What would a small protein have to look like to hold on to a particular patch of an enzyme? The enzyme here is ribosomal RNA large subunit methyltransferase H from Thermoanaerobaculum, which adds a methyl group to ribosomal RNA; the chain shown may be one domain of it.

Target sequence: MRQVKLLYVGARPEAQWEALCQLYRERLQRFLHWQERRLPLAPGRKEDPKGALAREAKAILRELGERERVVALDERGTEWSTEELASFLHVHLPLGPLTFVIGSDLGLHPEVLERAQVRWSLTRLTLPHELARLLVMEQLYRALDLLAGGSYHRAKV

The site is mostly helical. Trp17, Leu20 and Tyr24 line one side, and Leu131, Leu134 and Leu135 form a greasy centre. Arg27, Glu138, Gln139 and Arg142 supply charge and polarity. A loop from Leu122 to Pro128 runs along the edge.

The binder is a minibinder of 63 residues.

Starting design: MKFTKKKNKKLARVLLSLDSEELENILDFLVNKPAKNKFSKKELREAFKKPIKDEEELAEIFS

In silico complex, binder last:
């Protein structure tokens, strides 16, 4: 089964955000072996945001094996249409496990961005971290549904 | 734009109150929105072609 992992840095999600994510988690599990891994926020974020970001980067990089295929969520990355995301998944999922990385509200350290094969921008909007996570899941589902010949995407635009 | 803890919690509540089709539509709208970081009740209605529950609240959250 095709393996996708979502690795994200953040506080434990509140119940309402988790309930929203659960809707799309169930849909993704029909297509994928889907895994989620939360890394905690680094302490001292207000006093030393650069140090906190560096500590978060170390935790992220420790979770990533050298051969892991990584897509970093970065607002300055490439904006993909559903079709472009679907094409990416079509090419990359057969090649091995794929990991999407979402940083904290501090973003992702340059070392993490350099490790990533691709940098993906969800939207031009500045988003709360929990909404960004929900959107990653929804966009992946939309692309997978498109690849499977579903109508989820075609009905909306 | 900065999302306070209060606004963030309100956003989750509003999204959970939507039916399946409304939720799908608002998420699609957020991804495909033009470069502006703000939107109005009119823009939401145009995207959904009907009034949605809590559209004023959504517009305020993203104002």
């Amino acid at each position: 089964m095709r393996q996708v992992k979502l690795l994200y840095v953040g506080a434990r999600p509140e119940a309402q955000w988790e309930a929203l994510c659960q809707l799309y988690r169930e849909r993704l599990q029909r297509f994928l072996h889907w895994q989620e891994r939360r890394l905690p926020l680094a302490p001292g974020r207000k006093e030393d945001p650069k140090g906190a970001l560096a500590r978060e980067a170390k935790a992220i990089l420790r979770e990533l094996g050298e051969r892991e295929r990584v897509v970093a969520l970065d607002e300055r990355g490439t904006e993909w249409s559903t079709e472009e995301l679907a094409s990416f998944l079509h090419v990359h999922l057969p090649l091995g496990p794929l990991t999407f990385v979402i940083g904290s509200d501090l973003g992702l350290h340059p070392e993490v961005l350099e490790r990533a094969q691709v940098r993906w921008s969800l939207t031009r909007l500045t988003l709360p971290h929990e909404l960004a996570r929900l959107l990653v899941m929804e966009q992946l589902y939309r692309a997978l549904d498109l690849l499977a010949g579903g109508s989820y995407h075609r009905a909306k635009v | 734009m900065k999302f306070t803890k209060k606004k963030n919690k309100k956003l989750a509540r509003v999204l959970l109150s939507l039916d399946s089709e409304e939720l799908e539509n608002i998420l699609d709208f957020l991804v495909n929105k033009p470069a502006k970081n703000k939107f109005s009740k009119k823009e939401l209605r145009e995207a959904f072609k009907k009034p949605i529950k809590d559209e004023e609240e959504l517009a305020e959250i993203f104002s």

Its helix 1 lies against the target's Trp17 and Leu20, and its helix 2 against the target's Tyr24, the central leucines and Arg142. Phe3 and Phe62 reach the target's Pro128 and Leu131.

Structures and outcomes alike are computed by a model that judges predicted interfaces; nothing here is measured, and whether any design binds is unknown. Each variant is compared with the reference, the best design so far, and replaces it only if it comes out ahead.

## Variant 1: Arg13Pro, Ser20Leu, Phe62Tyr

What happens when three scattered positions change together? In helix 1, Arg13 only grazes the target's Gln16. At helix 2, Ser20 is just within reach of the target's Arg27. In helix 4, Phe62 packs against the target's Leu131.

Prediction: the variant comes out far behind, and the starting design remains the reference. Pro13 now packs on the target's Gln16 and Leu20 on its Tyr152, but Tyr62 holds no steady contact. Binder Asn8 also loses the target's Trp17. Proline tends to disturb helices, which may contribute; the three edits cannot be separated.

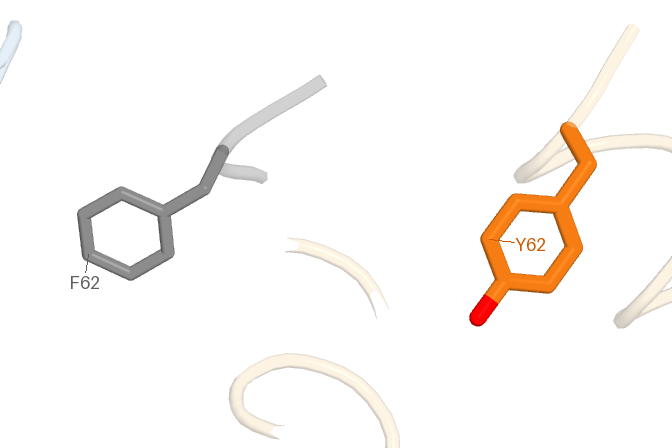
Phe62Tyr in close-up, old side chain gray and new one orange, with the old binder laid onto the new pose and no target residue near enough to be drawn. Each close-up shows one of several predicted models, with close polar atoms joined by dashes; the text follows the consensus of the predictions, so the two can differ.

## Variant 2: Glu24Asp, Asp28Gln, Lys33Tyr

Can a polar edge be rearranged? In helix 2, Glu24 packs on the target's Tyr152, and Asp28 forms a salt bridge with the target's Arg142. Lys33, in the following loop, lies along the target's Leu125.

Prediction: this one comes out ahead and becomes the reference. Asp24 hydrogen-bonds to the target's Tyr24 and Tyr152 and pairs with its Arg27. Gln28 keeps a hydrogen bond to Arg142 without the charge, and Tyr33 stays on Leu125. A plausible reason is that tyrosine offers this leucine an aromatic surface that lysine lacks, though the gain belongs to all three edits.

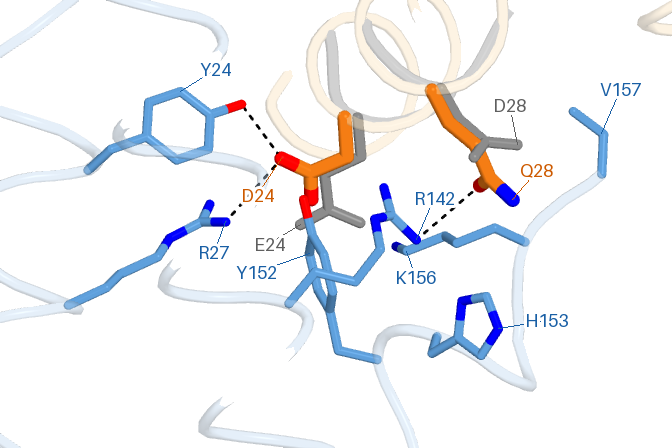
Glu24Asp and Asp28Gln in close-up, with the target's Tyr24, Arg27, Arg142 and Tyr152 among the residues drawn.

## Variant 3: Leu15Val, Asp24Asn

How much do small trims matter? Leu15, in helix 1, packs on the target's Trp17 and Leu20. Asp24 has the hydrogen bonds and salt bridge just described.

Prediction: far behind is where the variant comes out, so the reference stands. The model does not settle on a placement for the binder, and no new contacts can be read. Valine is smaller than leucine and may fill the space beside Trp17 less well, but the pair of edits is untested separately.

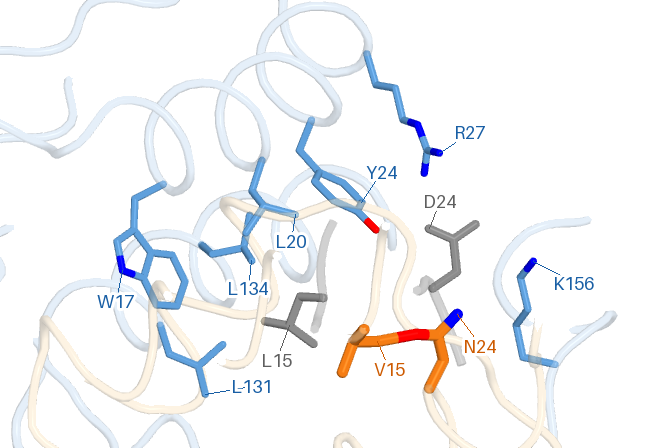
Asp24Asn and Leu15Val in close-up, the variant laid onto the earlier design's pose, near the target's Trp17, Leu20, Tyr24 and Arg27.

## Variant 4: Ala12Pro, Asp24Gly, Val31Ala

What if the helices receive a proline, a glycine and an alanine? Ala12, in helix 1, packs on the target's Gln16 and Trp17. Asp24 bonds to the target's Tyr24, Arg27 and Tyr152. Val31, late in helix 2, packs on the target's Leu135 and Gln139.

Prediction: the variant comes out far behind, leaving the reference unchanged. Its placement is too uncertain to give contacts. Proline inside helix 1 is a likely suspect because it fits helices poorly, but the trial does not isolate it.

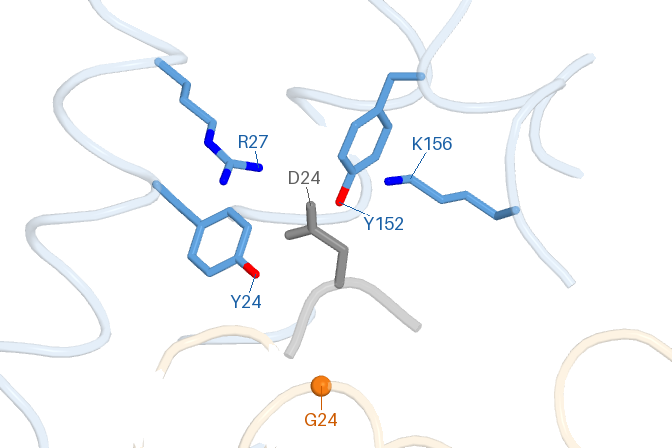
Asp24Gly in close-up, the variant laid onto the earlier design's pose, near the target's Tyr24, Arg27, Tyr152 and Lys156.

## Variant 5: Asn8Leu, Leu16Gln, Leu27Phe, Gln28Ala

Do both helices tolerate a swap of greasy and polar residues? In helix 1, Asn8 packs on the target's Trp17 and hydrogen-bonds to its Glu130, while Leu16 covers the target's Gln16, Ala19 and Leu20. In helix 2, Leu27 sits among the target's Tyr24, Leu134, Leu135 and Glu138, and Gln28 bonds to its Arg142.

Prediction: once more the variant comes out far behind, and the reference holds. Leu8 shifts to the target's Pro128, Gln16 loses Ala19, and Ala28 barely reaches Arg142. Phe27 keeps all its predecessor's neighbours. One probable cost is that alanine has no polar group to replace glutamine's hydrogen bond.

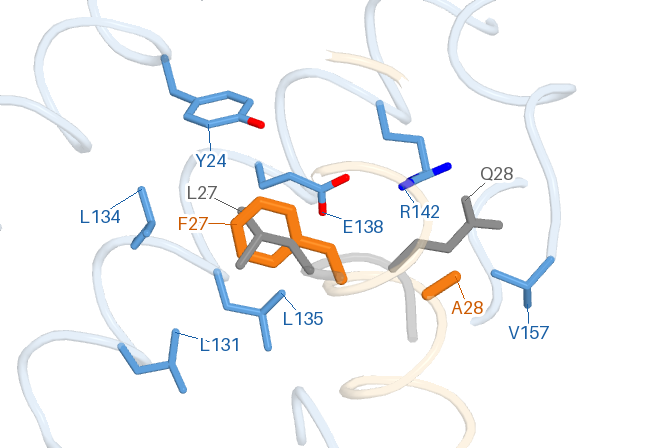
Leu27Phe and Gln28Ala in close-up, with the target's Tyr24, Leu134, Leu135, Glu138 and Arg142 among the residues drawn.

## Variant 6: Ala12Trp, Leu23Glu, Pro34Val, Phe39Tyr

What do bulk, charge and a loop change do together? Ala12 packs on the target's Gln16 and Trp17, and Leu23, in helix 2, on its Leu20 and Tyr24. In the loop, Pro34's backbone bonds to the target's Arg124, and Phe39 packs on its Leu125.

Prediction: the reference survives, because the variant comes out far behind. No trustworthy arrangement emerges from which to read contacts. Glu23 would place a charge against the target's greasy Leu20, a reasonable but unisolated explanation.

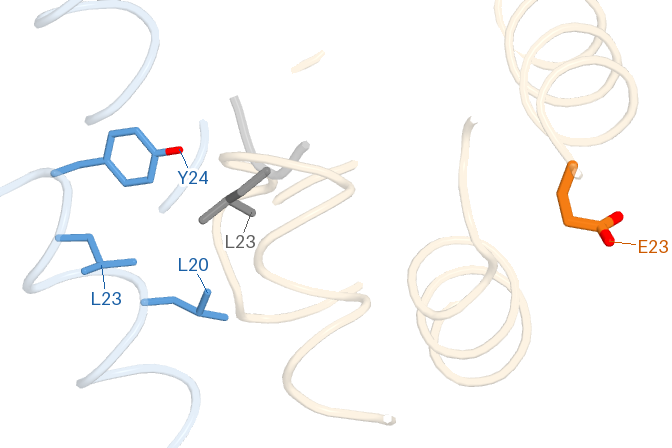
Leu23Glu in close-up, the variant laid onto the earlier design's pose, with the target's Leu20, Leu23 and Tyr24.

## Variant 7: Asn8Val, Asp24Gly, Leu30Ile, Val31Ala

What happens when Asp24Gly and Val31Ala return in different company? Asn8 touches the target's Trp17 and Glu130; Asp24 makes its polar contacts. In helix 2, Leu30 packs on the target's Leu125 and Leu131, with a backbone bond to Thr123. Val31 packs on the target's Leu135 and Gln139.

Prediction: ahead is where this variant comes out, and it becomes the reference. Val8 packs on the target's Trp17, Pro128 and Glu130. Gly24 gives up the side-chain bonds but has a backbone bond to Arg142. Ile30 keeps Leu125 and Thr123, and Ala31 keeps both its neighbours. Greasy Val8 may suit Trp17 and Pro128 better than polar asparagine; credit remains shared.

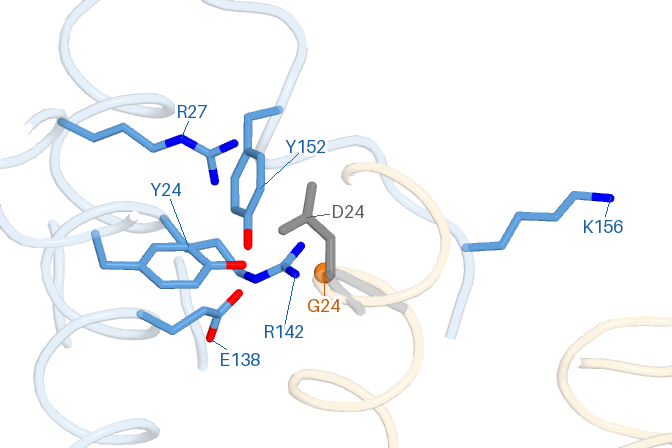
Asp24Gly in close-up, with the target's Tyr24, Arg27, Arg142 and Tyr152 among the residues drawn.

## Variant 8: Ala31Arg, Phe62Ala

Is there room for a long side chain in helix 2, and can helix 4 do with a short one? Ala31 packs on the target's Leu135 and Gln139, Phe62 on its Leu131.

Prediction: the variant comes out far behind, and the reference stays. Arg31 gains side-chain bonds to the backbone of the target's Trp80 and Leu122 and to Gln139, but no longer packs on Leu135. Ala62 makes no steady contact. Alanine is probably too small to replace phenylalanine's surface, though Arg31 may share the blame.

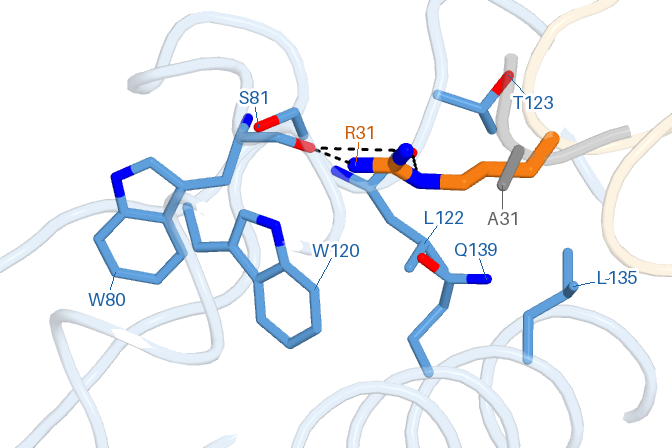
Ala31Arg in close-up, with the target's Trp80, Leu122, Leu135 and Gln139 among the residues drawn.

## Variant 9: Pro34Tyr, Phe62Leu

Could an aromatic loop residue work alongside a smaller one in helix 4? Pro34 has a backbone bond to the target's Arg124; Phe62 packs on its Leu131.

Prediction: the variant comes out behind, without the collapse seen in some others, and the reference is kept. Tyr34 packs on the target's Leu125 and Leu127 but loses the Arg124 bond. Leu62 has no steady contact, and Phe3 lets go of the target's Thr126 and Leu127. Leucine's lack of an aromatic ring may matter at position 62, but the edits are not separated.

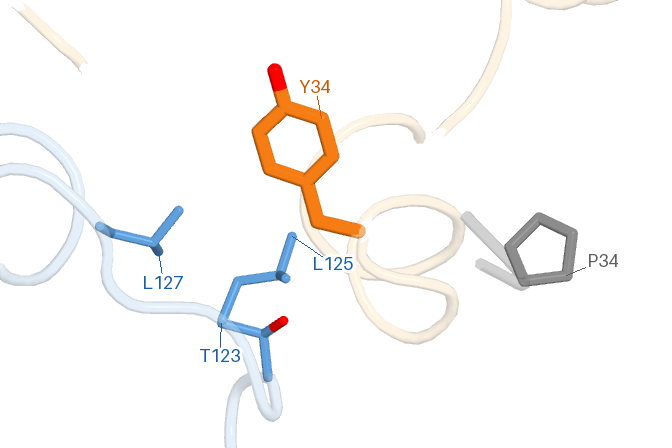
Pro34Tyr in close-up, the old binder laid onto the new pose, with the target's Thr123, Leu125 and Leu127.

## Variant 10: Ala35Ser, Asn37Gly, Phe39Ile, Leu44Ile

Do edits at the rim count? In the loop, Ala35 brushes the target's Arg124 and Leu125, Asn37 barely meets Leu125, and Phe39 packs on it. Leu44, in helix 3, has no steady target contact.

Prediction: here the variant comes out ahead and takes over as the reference. The edited positions keep much the same contacts. Elsewhere, Leu16 gains the target's Ala19 and Ile30 its Leu127, while Phe3 loses Thr126 and Leu127. These mixed changes do not explain the result.

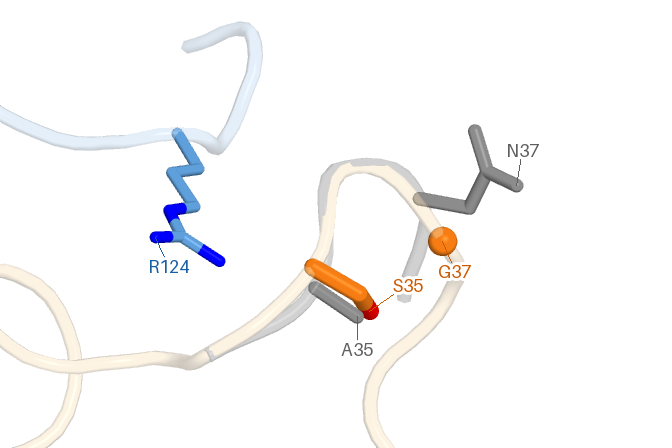
Ala35Ser and Asn37Gly in close-up, with the target's Arg124.

## Variant 11: Leu11Arg, Arg13His, Glu21Lys

Can the binder's charges be redistributed? Leu11, in helix 1, packs on the target's Trp17 and Leu131. Arg13 skims the target's Gln16, and Glu21, in helix 2, its Ala155.

Prediction: far behind, the variant comes out no replacement for the reference. The model leaves the binder without a dependable position. Arg11 would bring charge to a greasy contact, which may be costly, but three edits changed at once.

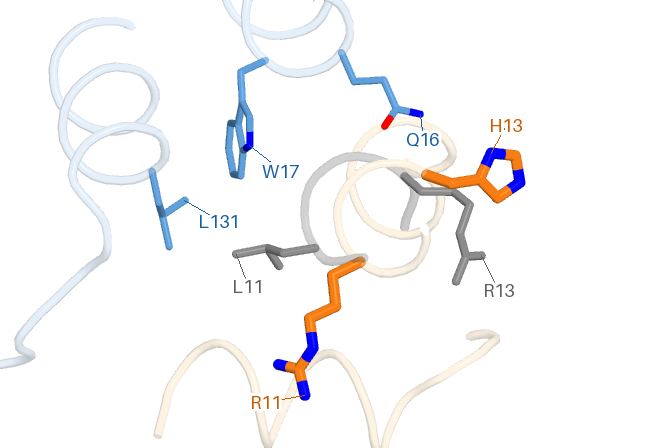
Leu11Arg and Arg13His in close-up, the variant laid onto the earlier design's pose, with the target's Gln16, Trp17 and Leu131.

## Variant 12: Lys9Arg, Leu16Glu, Leu23Phe, Gln28Lys

What if more charge comes with a larger greasy residue? Lys9 barely meets the target's Gln16, while Leu16 covers its Gln16, Ala19 and Leu20. Leu23 packs on the target's Tyr24. Gln28 bonds to its Thr82, Gln139 and Arg142.

Prediction: the variant comes out far behind, so the reference continues. Arg9 gains a salt bridge with the target's Glu14, and Phe23 adds Leu20 and Leu134. Glu16 bonds to Gln16 but loses Ala19. Lys28 sits close to Arg142, where two positive charges probably repel. New contacts evidently do not guarantee a better prediction.

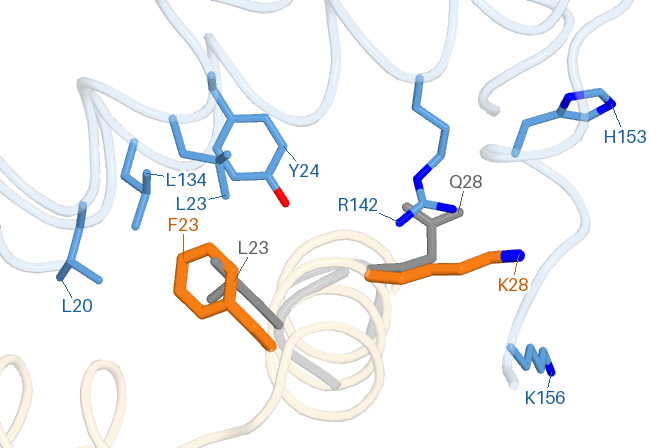
Gln28Lys and Leu23Phe in close-up, with the target's Leu20, Tyr24, Leu134 and Arg142 among the residues drawn.

## Variant 13: Lys36Pro, Lys38Pro

What becomes of the loop with two prolines for two lysines? Lys36 packs on the target's Arg124; Lys38 has no steady target contact.

Prediction: the variant comes out ahead and is the new reference. Pro36 makes backbone hydrogen bonds with the target's Thr126, while Pro38 still touches nothing steadily. Phe3 regains Thr126 and Leu127, and Met1 reaches Leu125. Removing positive charge near Arg124 may help, as may proline's stiffness in a loop; the two edits share the result.

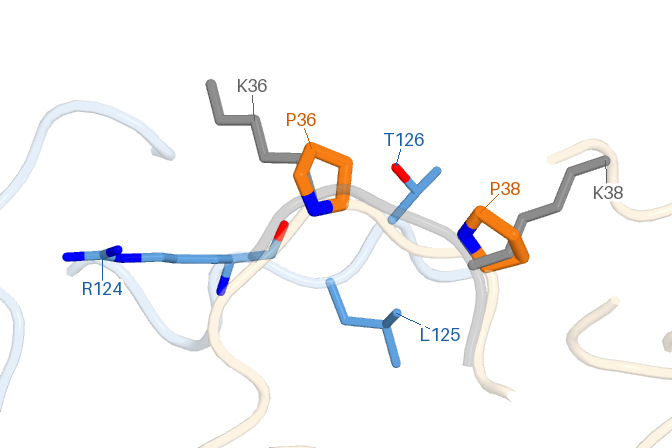
Lys36Pro and Lys38Pro in close-up, with the target's Arg124, Leu125 and Thr126.

## Variant 14: Gly24Asn, Gln28Asp, Ser35Ala, Gly37Asp

Would acidic groups help near the target's arginines? Gly24 has a backbone bond to the target's Arg142, and Gln28 bonds to its Thr82, Gln139 and Arg142. Ser35 shares a backbone bond with the target's Leu125, which Gly37 barely touches.

Prediction: the variant comes out far behind, and the reference remains. No reliable pose is available, so the contacts cannot explain why. An acidic residue opposite Arg142 is at least not enough to rescue this combination.

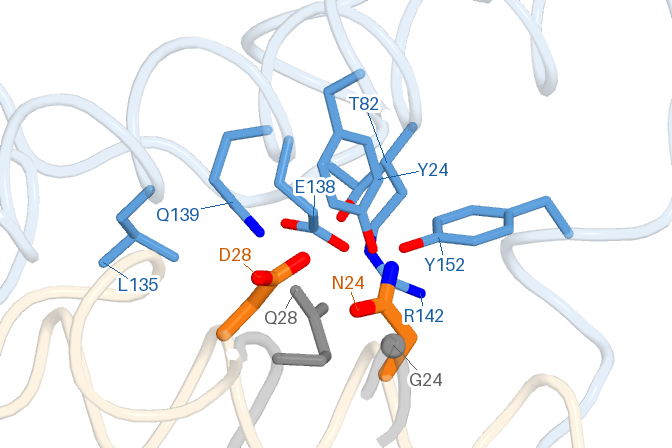
Gly24Asn and Gln28Asp in close-up, the variant laid onto the earlier design's pose, near the target's Tyr24, Thr82, Gln139 and Arg142.

## Variant 15: Gly24Asp, Ser35Ala

Does restoring Asp24 recover something useful? Gly24 offers only its backbone bond to the target's Arg142, and Ser35 its backbone bond with Leu125.

Prediction: despite its added contacts, the variant comes out far behind; the reference is unchanged. Asp24 keeps the Arg142 bond and regains the target's Tyr24, Arg27 and Tyr152. Ala35 loses the Leu125 bond, Met1 leaves Leu125, and Ala12 leaves Gln16. Those losses may outweigh the gains, but the contacts do not settle it.

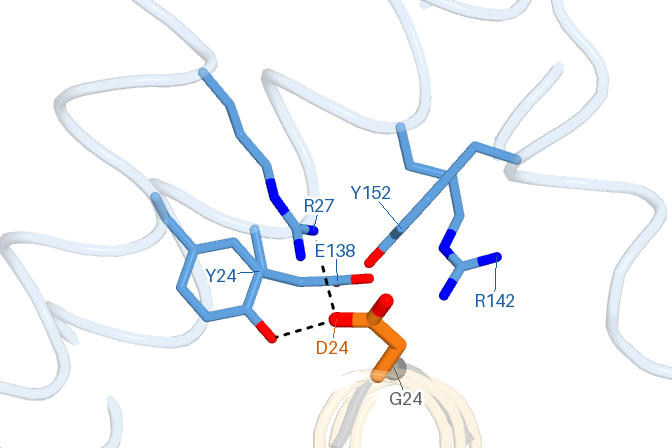
Gly24Asp in close-up, with the target's Tyr24, Arg27, Glu138, Arg142 and Tyr152.

## Variant 16: Phe3Leu, Ile30Glu

How particular is the target's loop about greasy partners? Phe3 packs on the target's Thr126, Leu127 and Pro128. Ile30 packs on Leu125 and has a backbone bond to Thr123.

Prediction: the variant comes out far behind, and the reference stays in place. The predicted position is too unsure to yield contacts. Glu30 would put charge beside Leu125, a likely mismatch, though Phe3Leu could also contribute.

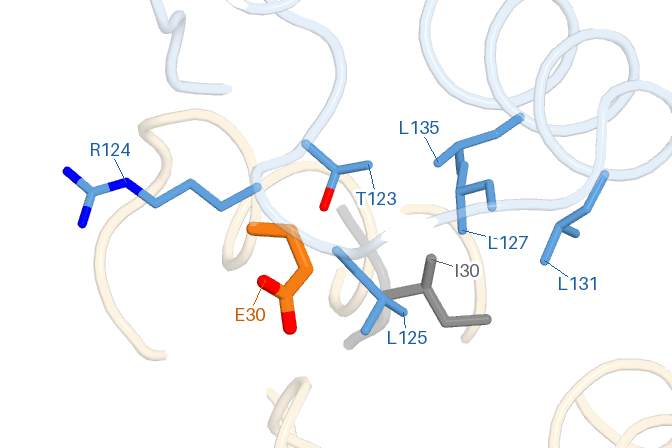
Ile30Glu in close-up, the variant laid onto the earlier design's pose, with the target's Thr123, Leu125, Leu127 and Leu131 among the residues drawn.

## Variant 17: Leu23Ile, Phe62Met

Are greasy residues interchangeable? Leu23 packs on the target's Tyr24; Phe62 packs on its Leu125 and Leu131.

Prediction: not here, it seems, since the variant comes out behind and the reference is retained. Ile23 still packs on Tyr24, but Met62 has no steady contact, and Phe3 loses Thr126 and Leu127. Methionine is greasy but not aromatic, which may explain part of the loss.

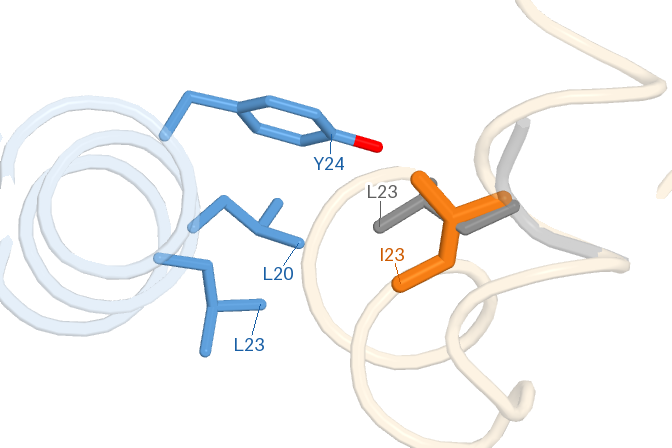
Leu23Ile in close-up, with the target's Leu20, Leu23 and Tyr24.

## Variant 18: Gly24Asp, Ser35Lys, Pro36Lys

What if Asp24 comes with a positively charged loop? Gly24 has its backbone bond to the target's Arg142. Ser35 and Pro36 make backbone bonds with the target's Leu125 and Thr126.

Prediction: the variant comes out behind, and the reference is not replaced. Asp24 again gains the target's Tyr24, Arg27 and Tyr152, but both lysines merely graze the loop and the backbone bonds disappear. Positive charge near Arg124 may be unwelcome, although the edits act together.

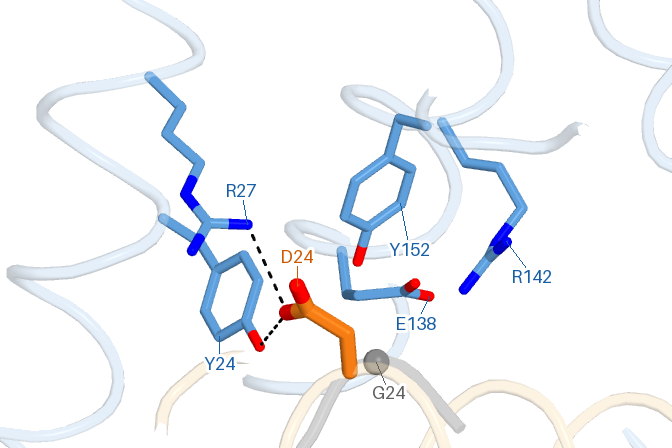
Gly24Asp in close-up, with the target's Tyr24, Arg27, Glu138, Arg142 and Tyr152.

## What this target wants from a binder

The best design overall is the one set by Lys36Pro and Lys38Pro, and it comes out far ahead of the starting design in the prediction.

Final design: MKFTKKKVKKLARVLLSLDSEELGNILQFIANYPSPGPISKKEIREAFKKPIKDEEELAEIFS

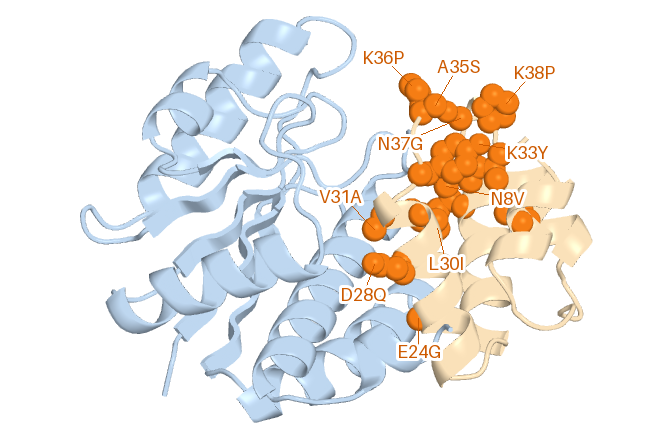
The whole final complex, target pale blue and binder pale orange, with side chains that differ from the start shown as orange spheres.

The predictions favor a greasy helix 1 against the target's Trp17 and Leu20: valine at 8, leucine at 11, 15 and 16, and small alanine at 12. Polar or charged replacements at 11 and 16, and proline or tryptophan at 12, appear only in variants that fall behind.

In helix 2, they favor leucine at 23 and 27, isoleucine at 30 and alanine at 31, facing Tyr24 and the greasy centre and loop. Gln28 suits Arg142 in the retained designs; alanine, lysine and aspartate there all accompany losses. Position 24 is a caution: aspartate makes more contacts, yet glycine is in the best design, and both returns to aspartate fall behind alongside loop edits.

At the edge, phenylalanine is favored at 3 and 62. Tyrosine, alanine, leucine and methionine at 62 all lose steady contact, always with other edits present. The loop favors Tyr33, Pro34, Ser35, Pro36 and Ile39, with backbone bonds to the target's Arg124, Leu125 and Thr126.

What to avoid, then, is charge against the greasy surfaces, extra positive charge near Arg124 or Arg142, and proline within helix 1. Most edits were tested in groups, so these are computed preferences to test one at a time, not settled rules.